Target, THY1, a predicted alternative thymidylate synthase from an uncultured Caudovirales phage (possibly a single domain): MAATLKYIQPDAEEFMIHLARISSDNEDNPEFERLLRYCMREGHWSVFEMVDVVMEIYTSRAISAQILRHRSFHFQEFSQRYAVTSKIELDLPKMRRKGSTNRQGSVEFEDQETQFQMDNKALAPILVAVRAYDDLVKQGVALESARMILPLCVGTRLYMKGTVRDWLHYCRVRMSPHTQQEHREIATDCWNVLSEVLPVTTKAFKKYWMTEEKSAE

Starting design, a 68-residue minibinder: EKFKPKDELKFYEILTKYLFKELLNLKDLTEFLEIIDKVAEELMKNGEFDSEEEFAKKVAEKVKEILK

Computed backbone of the complex, before any changes:
Amino acid sequence: MAATLKYIQPDAEEFMIHLARISSDNEDNPEFERLLRYCMREGHWSVFEMVDVVMEIYTSRAISAQILRHRSFHFQEFSQRYAVTSKIELDLPKMRRKGSTNRQGSVEFEDQETQFQMDNKALAPILVAVRAYDDLVKQGVALESARMILPLCVGTRLYMKGTVRDWLHYCRVRMSPHTQQEHREIATDCWNVLSEVLPVTTKAFKKYWMTEEKSAE
Amino acid sequence: EKFKPKDELKFYEILTKYLFKELLNLKDLTEFLEIIDKVAEELMKNGEFDSEEEFAKKVAEKVKEILK
């Protein structure tokens, strides 16, 4: 699973800190993390809307569909409607057992043999589908039609662009235990990218987020 | 002279048992399936098999050697 940074403006975090000082009426606060966190607590999100971040995301068709529902973002997907080459790569997770918790999530199977049997049972029909796709294309079926039989675990790539505010919200929502594991892993990769380029901002948001979680309980 | 197993799903169920890790790490599954076709065709020219399971197992073993 991979999320990689494609673009952020130079000095992005310094710029947001500058804007936060203007928003707080020239308060000269040397604690930048607390300043940004203050903006978050007071609802002054416009500071974080002044910087965009673009990431490249590799994931399955299934998870891509969930990502695309985040309407505040802009996306550039790879098109498979042209005949150049459409390499088929799988992004298939382990088959997990239905969970028994309130969340209706999933847990690992108890032993490696059962796990392998379930994974093998899932993989074989995927190969049949991909083979059929290849046969259809070789017989002249259009890529836009043939691709309809490809399974959800087929890999896809997209560029995802949003403001820092959008990214912080996205990561909070999708790193939640309520989110499907494969999407949580993507969001965690995105969070790690953000943390490398916006260390003060992500630290502030993490503290803000944790404080809100305790208040809502 | 394309190879066609009698039961494609069963053939792939046997293949996936022996090629599981290789299949999950491929960047181009259609290219991999083309390799399978070539190996299967060559083995049919050069041998006889008692069952589809024996044939599929030998195809998988040969493909694994190619992937090394």

The site lies along a helical stretch of the target, from F116 to K138, and a nearby loop, from K87 to L92. The helical face presents nonpolar L123, A124, L127, V128 and V130, flanked by N120 and by charged R131, D134 and K138. The binder meets this surface with two helices and the loop connecting them.

Every structure and outcome here comes from computation, and no affinity has been measured. Each design is built on the running best and compared with it.

## Design 1: L24M

The binder's L24, in helix 1, rests against L92 in the target loop. My read of the prediction for L24M is that it probably makes no real difference to affinity.

Methionine only grazes the target's L92 and L123. One flexible nonpolar side chain seems able to stand in for another here, without adding anything. The starting design remains the running best.

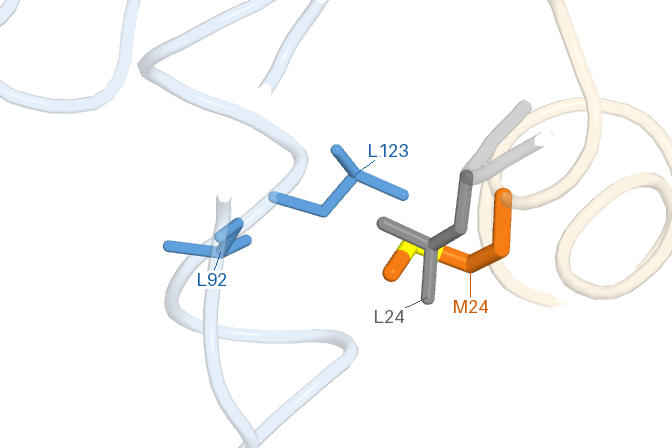
L24M near target L92 and L123, with the old side chain in gray, the new one in orange and target residues in blue. Throughout, dashed lines are the polar contacts of just the one model drawn; the text follows the consensus of the predictions, so the two can differ.

## Design 2: Y12R

The binder's Y12, in helix 1, lies across target A124, L127 and V128 and hydrogen bonds to R131. Introduced into this binder, Y12R is a predicted setback for binding.

The modelled complex is too uncertain for new contacts to be read. A plausible explanation is that arginine gives up the ring covering this nonpolar patch and brings a positive charge near the target's R131. Y12 stays.

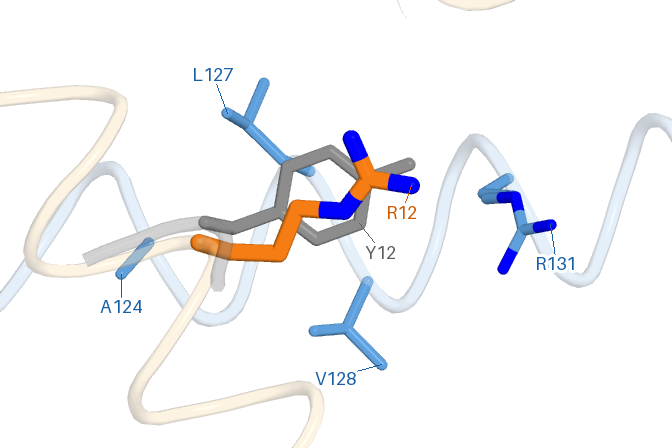
Y12R with target A124, L127, V128 and R131.

## Design 3: K17R and L33F

In helix 1, the binder's K17 has a backbone hydrogen bond with target N120. In helix 2, L33 sits against target V130 and R131. In the K17R, L33F variant, the modelled interaction with the target is strengthened.

R17 keeps the hydrogen bond and reaches the target's F116, while F33 retains leucine's partners. The binder's T30 also gains a hydrogen bond to target D134, though its L29 loses touch with L127. The larger side chains may fill the interface better, but neither substitution can be credited alone. Both enter the running best.

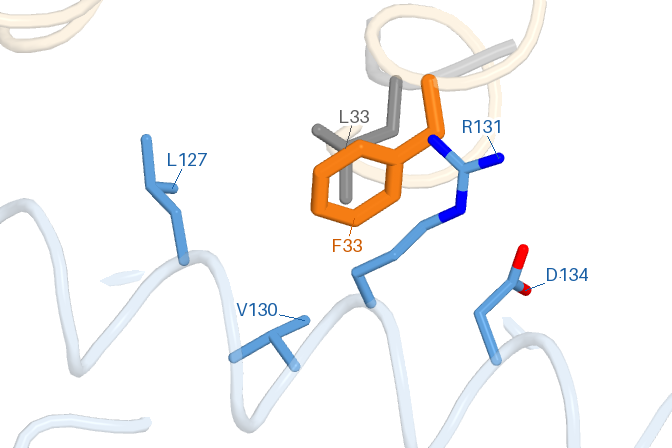
L33F with target L127, V130, R131 and D134.

## Design 4: L29F

The binder's L29, early in helix 2, nestles among target I88, L90 and V130, and its backbone hydrogen bonds to that of I88. Once L29F is made, the interaction is predicted to be preserved as in the running best.

F29 keeps the backbone bond and the L90 contact, but trades side-chain contact with I88 and V130 for L127. The ring apparently redistributes the packing without improving it, so L29 stays.

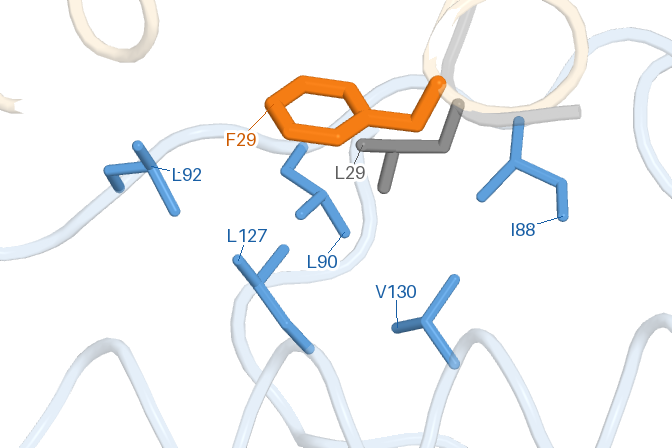
L29F among target I88, L90, L92, L127 and V130.

## Design 5: E34D

The binder's E34, in helix 2, forms a salt bridge with target K138. With E34D, predicted binding comes out stronger than for the running best.

The shorter aspartate keeps that bridge, although it sits near the like-charged target D134. Elsewhere, binder D28 gains a hydrogen bond to the backbone of I88, and binder L24 and L29 reach L90 and L127 respectively. The binder's F20 and T30 lose their F116 contact and D134 hydrogen bond. The benefit may come from closer seating against the target loop. E34D is carried forward.

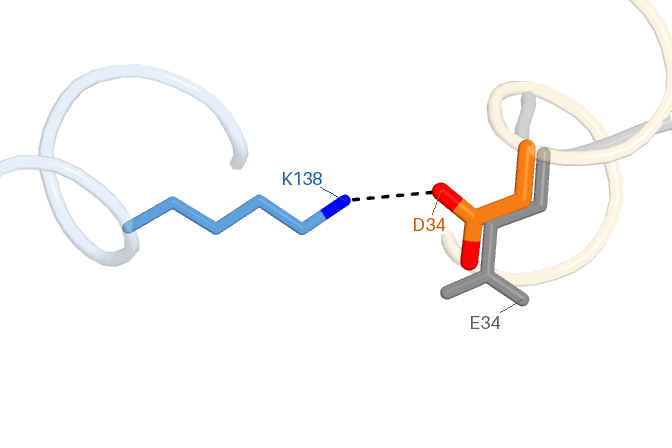
E34D beside target K138.

## Design 6: L26E

The binder's L26, in the connecting loop, only brushes target E89. My read on L26E, going by the prediction, is a large loss in affinity.

E26 finds no consistent partner, and binder L24 and D28 lose their contacts with target L90 and K87. A negative charge near the target's E89 may be repelled, or leucine may help hold the binder's own loop in shape. A residue with little direct contact can still matter. L26 is retained.

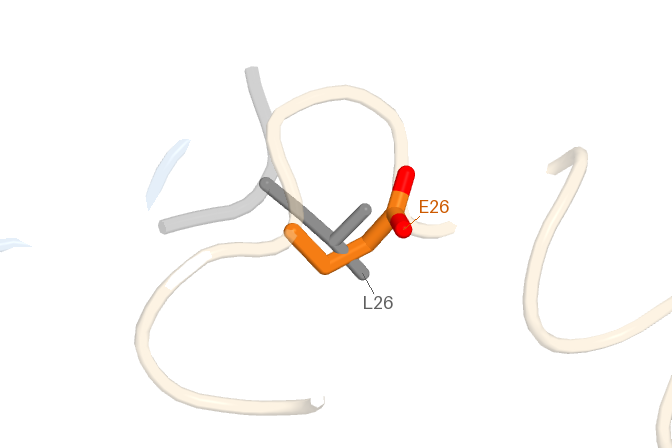
L26E, with no target residue close enough to be drawn.

## Design 7: K27R and D28Q

In the same binder loop, K27 forms a salt bridge with target E89, while D28 touches K87 and hydrogen bonds to the backbone of I88. Introduced together, K27R and D28Q are a major setback for predicted binding.

R27 keeps the bridge, but Q28 makes no lasting contact, and binder L24, L29 and T30 each lose some packing. Losing the short, charged aspartate is the natural suspect, though the pairing prevents a firm assignment. Neither substitution is kept.

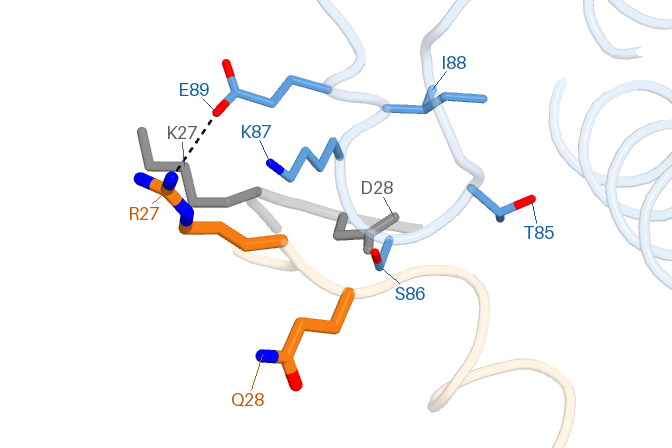
K27R and D28Q beside target T85, S86, K87, I88 and E89.

## Design 8: E13S

The binder's E13, in helix 1, leans on target A124. In the E13S variant, the computed interaction is preserved.

Serine makes only glancing contact with A124, which suggests that glutamate's length and charge contribute little here. The running best is unchanged.

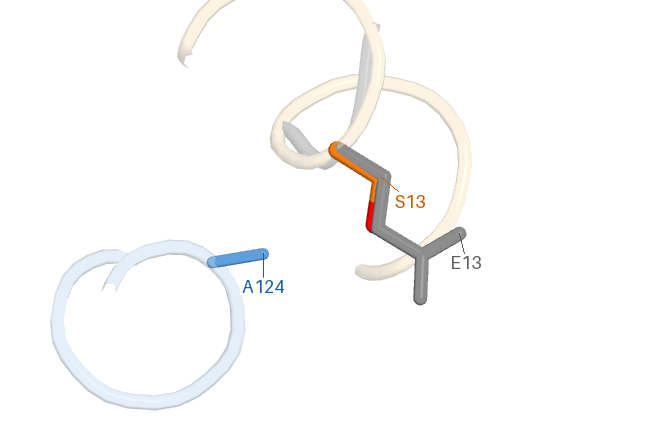
E13S next to target A124.

## Design 9: L23E

The binder's L23, in helix 1, sits against target L123 and L127. Once L23E is made, the modelled interaction is undermined.

E23 has no steady partner, and the binder shifts: its T30 reaches target S86, while its F20, L24 and D28 lose contacts. A carboxylate is costly to strip of water, and these leucines offer it no compensating bond, which probably explains the loss. L23E is set aside.

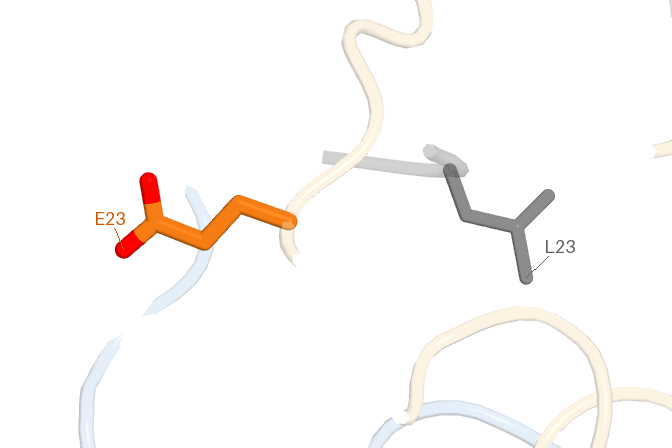
L23E, with the old binder laid onto the new pose and no target residue near enough to be drawn.

## Design 10: L23I

This design returns to the binder's L23 and its contacts with target L123 and L127. With L23I, binding is expected to be stronger than for the running best.

Isoleucine keeps both partners, and the neighboring binder L24 gains contact with target L92. Taken with L23E, this suggests that the position needs a nonpolar side chain, with branching fine-tuning the fit. L23I joins the running best.

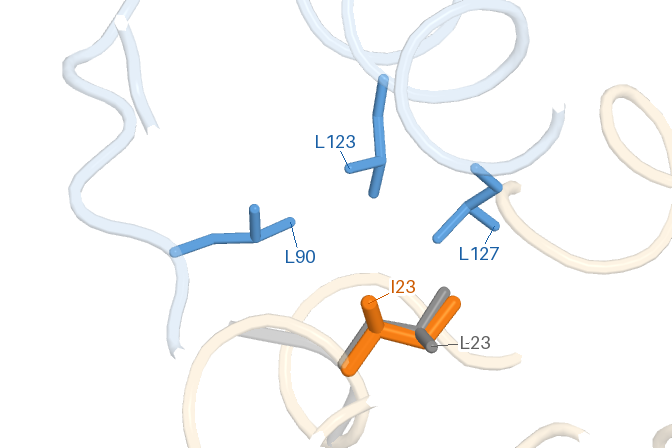
L23I with target L90, L123 and L127.

## Design 11: Y12V and T16Q

The binder's Y12 now covers target A124 and L127 and hydrogen bonds to R131. One turn along, T16 hydrogen bonds to target N120 and touches L123 and L127. My read of the prediction for Y12V with T16Q is a large drop in affinity.

Q16 keeps threonine's partners and adds A124, but V12 reaches only L127. Binder E8 and L9 also lose contact with target V128 and P125. Removing the tyrosine's ring and hydroxyl is a likely cause, consistent with Y12R, although T16Q may contribute. Both are discarded.

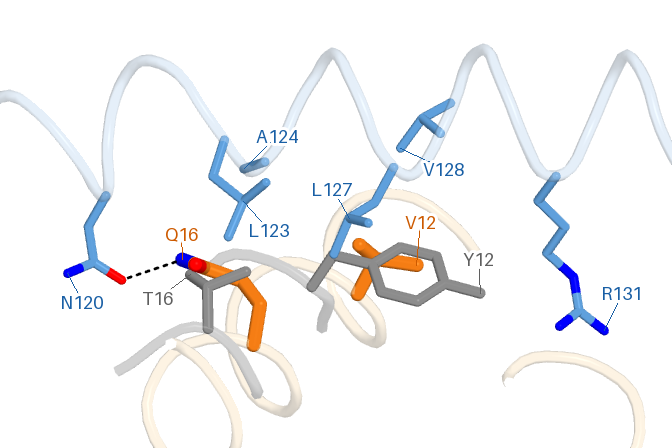
Y12V and T16Q with target N120, L123, A124, L127, V128 and R131.

## Design 12: E13I

In the running best, the binder's E13 touches target A124 and has a backbone hydrogen bond with N120. Introduced into this binder, E13I is a computed setback for binding.

I13 makes the same contacts, so they do not explain the result. Since small serine is tolerated, a bulky branched side chain may simply fit less comfortably. E13 stays.

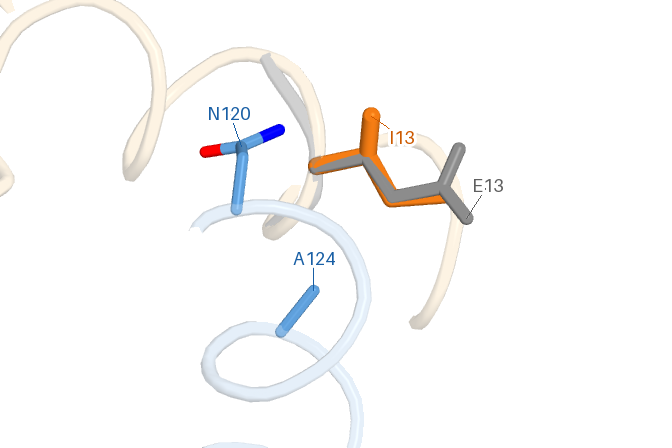
E13I beside target N120 and A124.

## Design 13: E1Q

E1, at the binder's N terminus, has no regular contact with the target. In the E1Q variant, the predicted interaction is preserved.

Q1 is equally unengaged. The binder's K2 moves away from the like-charged target R131, with no evident benefit. The running best stands.

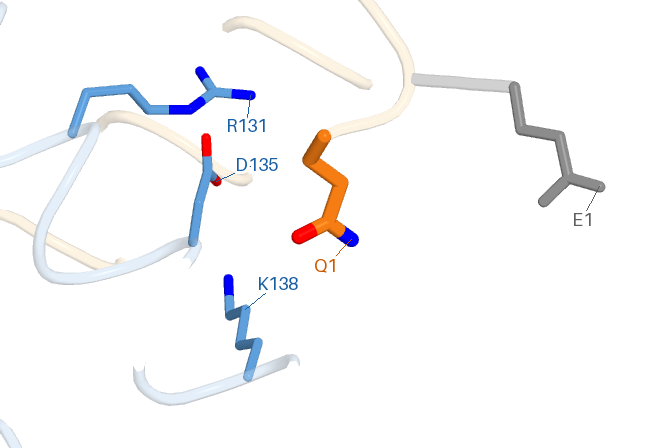
E1Q, with the old binder laid onto the new pose, shown with target R131, D135 and K138.

## Design 14: E13Q and T16Q

The binder's E13 and T16 both hydrogen bond with target N120, with E13 touching A124 and T16 touching L123 and L127. Once E13Q and T16Q are made, the interaction is predicted to weaken.

Q16 adds hydrogen bonds to the backbone of N120 and A124 but leaves L127, and binder positions 13 and 17 lose their backbone bonds with N120. The longer side chain may disturb the close approach of the helices, but T16Q is never tested alone. Neither substitution is carried forward.

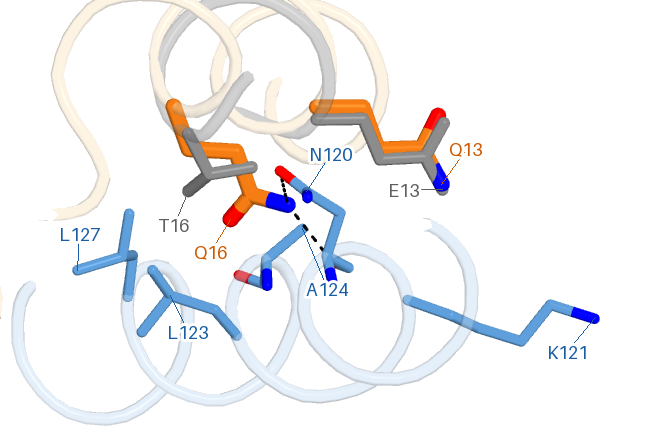
E13Q and T16Q with target N120, K121, L123, A124 and L127.

## Design 15: E13P and F32V

The binder's E13 contacts target N120 and A124, while F32, in helix 2, just skims L127. With E13P and F32V, predicted binding comes out weaker than for the running best.

Both new residues keep those contacts, though binder L9 loses A124. Proline may strain helix 1, and valine may leave a gap in the binder's own packing; this design cannot separate the two. Both are left out.

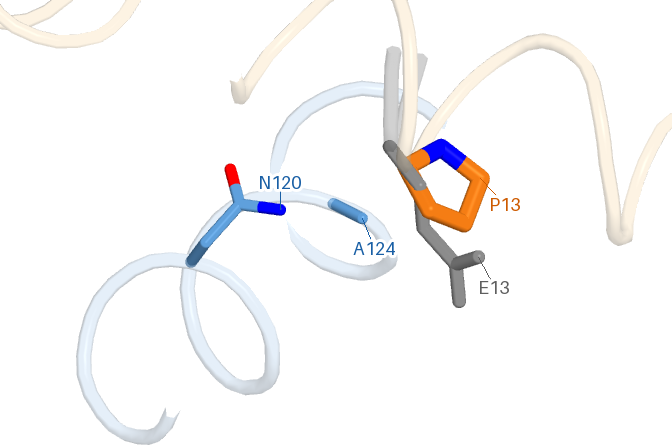
E13P near target N120 and A124.

## The best design overall

Design 10 is the best, carrying K17R, L23I, L33F and E34D. Its modelled interface is confident, and its predicted binding is far better than that of the starting design.

Final sequence: EKFKPKDELKFYEILTRYLFKEILNLKDLTEFFDIIDKVAEELMKNGEFDSEEEFAKKVAEKVKEILK

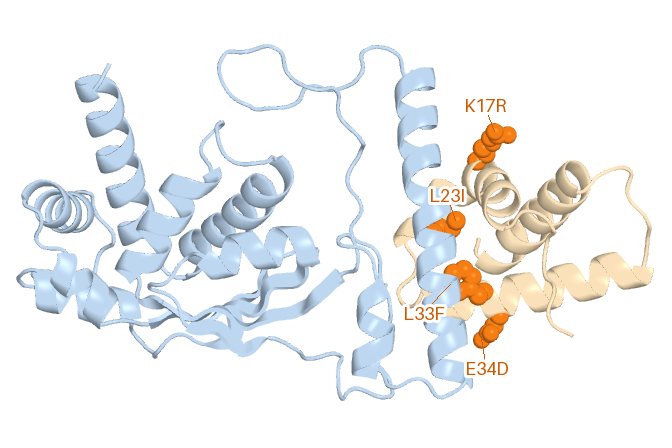
The whole final complex, with the target in pale blue, the binder in pale orange and side chains that differ from the start as orange spheres.

## What this target wants from a binder

The predictions favor nonpolar cover over the target's L123, A124, L127 and V130, extending to I88, L90 and L92. On the binder, that means isoleucine at 23, leucine or methionine at 24, and leucine or phenylalanine at 29. Tyrosine suits position 12, where it combines cover with a hydrogen bond to R131. F33 and R17 are favored as a pair, and compact T16 is the safer choice beside the target's N120.

Around this core, the predictions favor short acidic side chains at binder 28 and 34, engaging the target's I88 backbone and K138, and a positive side chain at 27 facing E89. Binder F20 against L123 and the salt bridge from binder D37 to R131 persist in the final model, though neither is tested.

The predictions argue against glutamate at binder 23 or 26, arginine at 12 and isoleucine at 13, and against the pairs that bring glutamine to 16 or 28 or proline to 13. Glutamine at 1 and serine at 13 appear tolerated, with no expected gain in binding.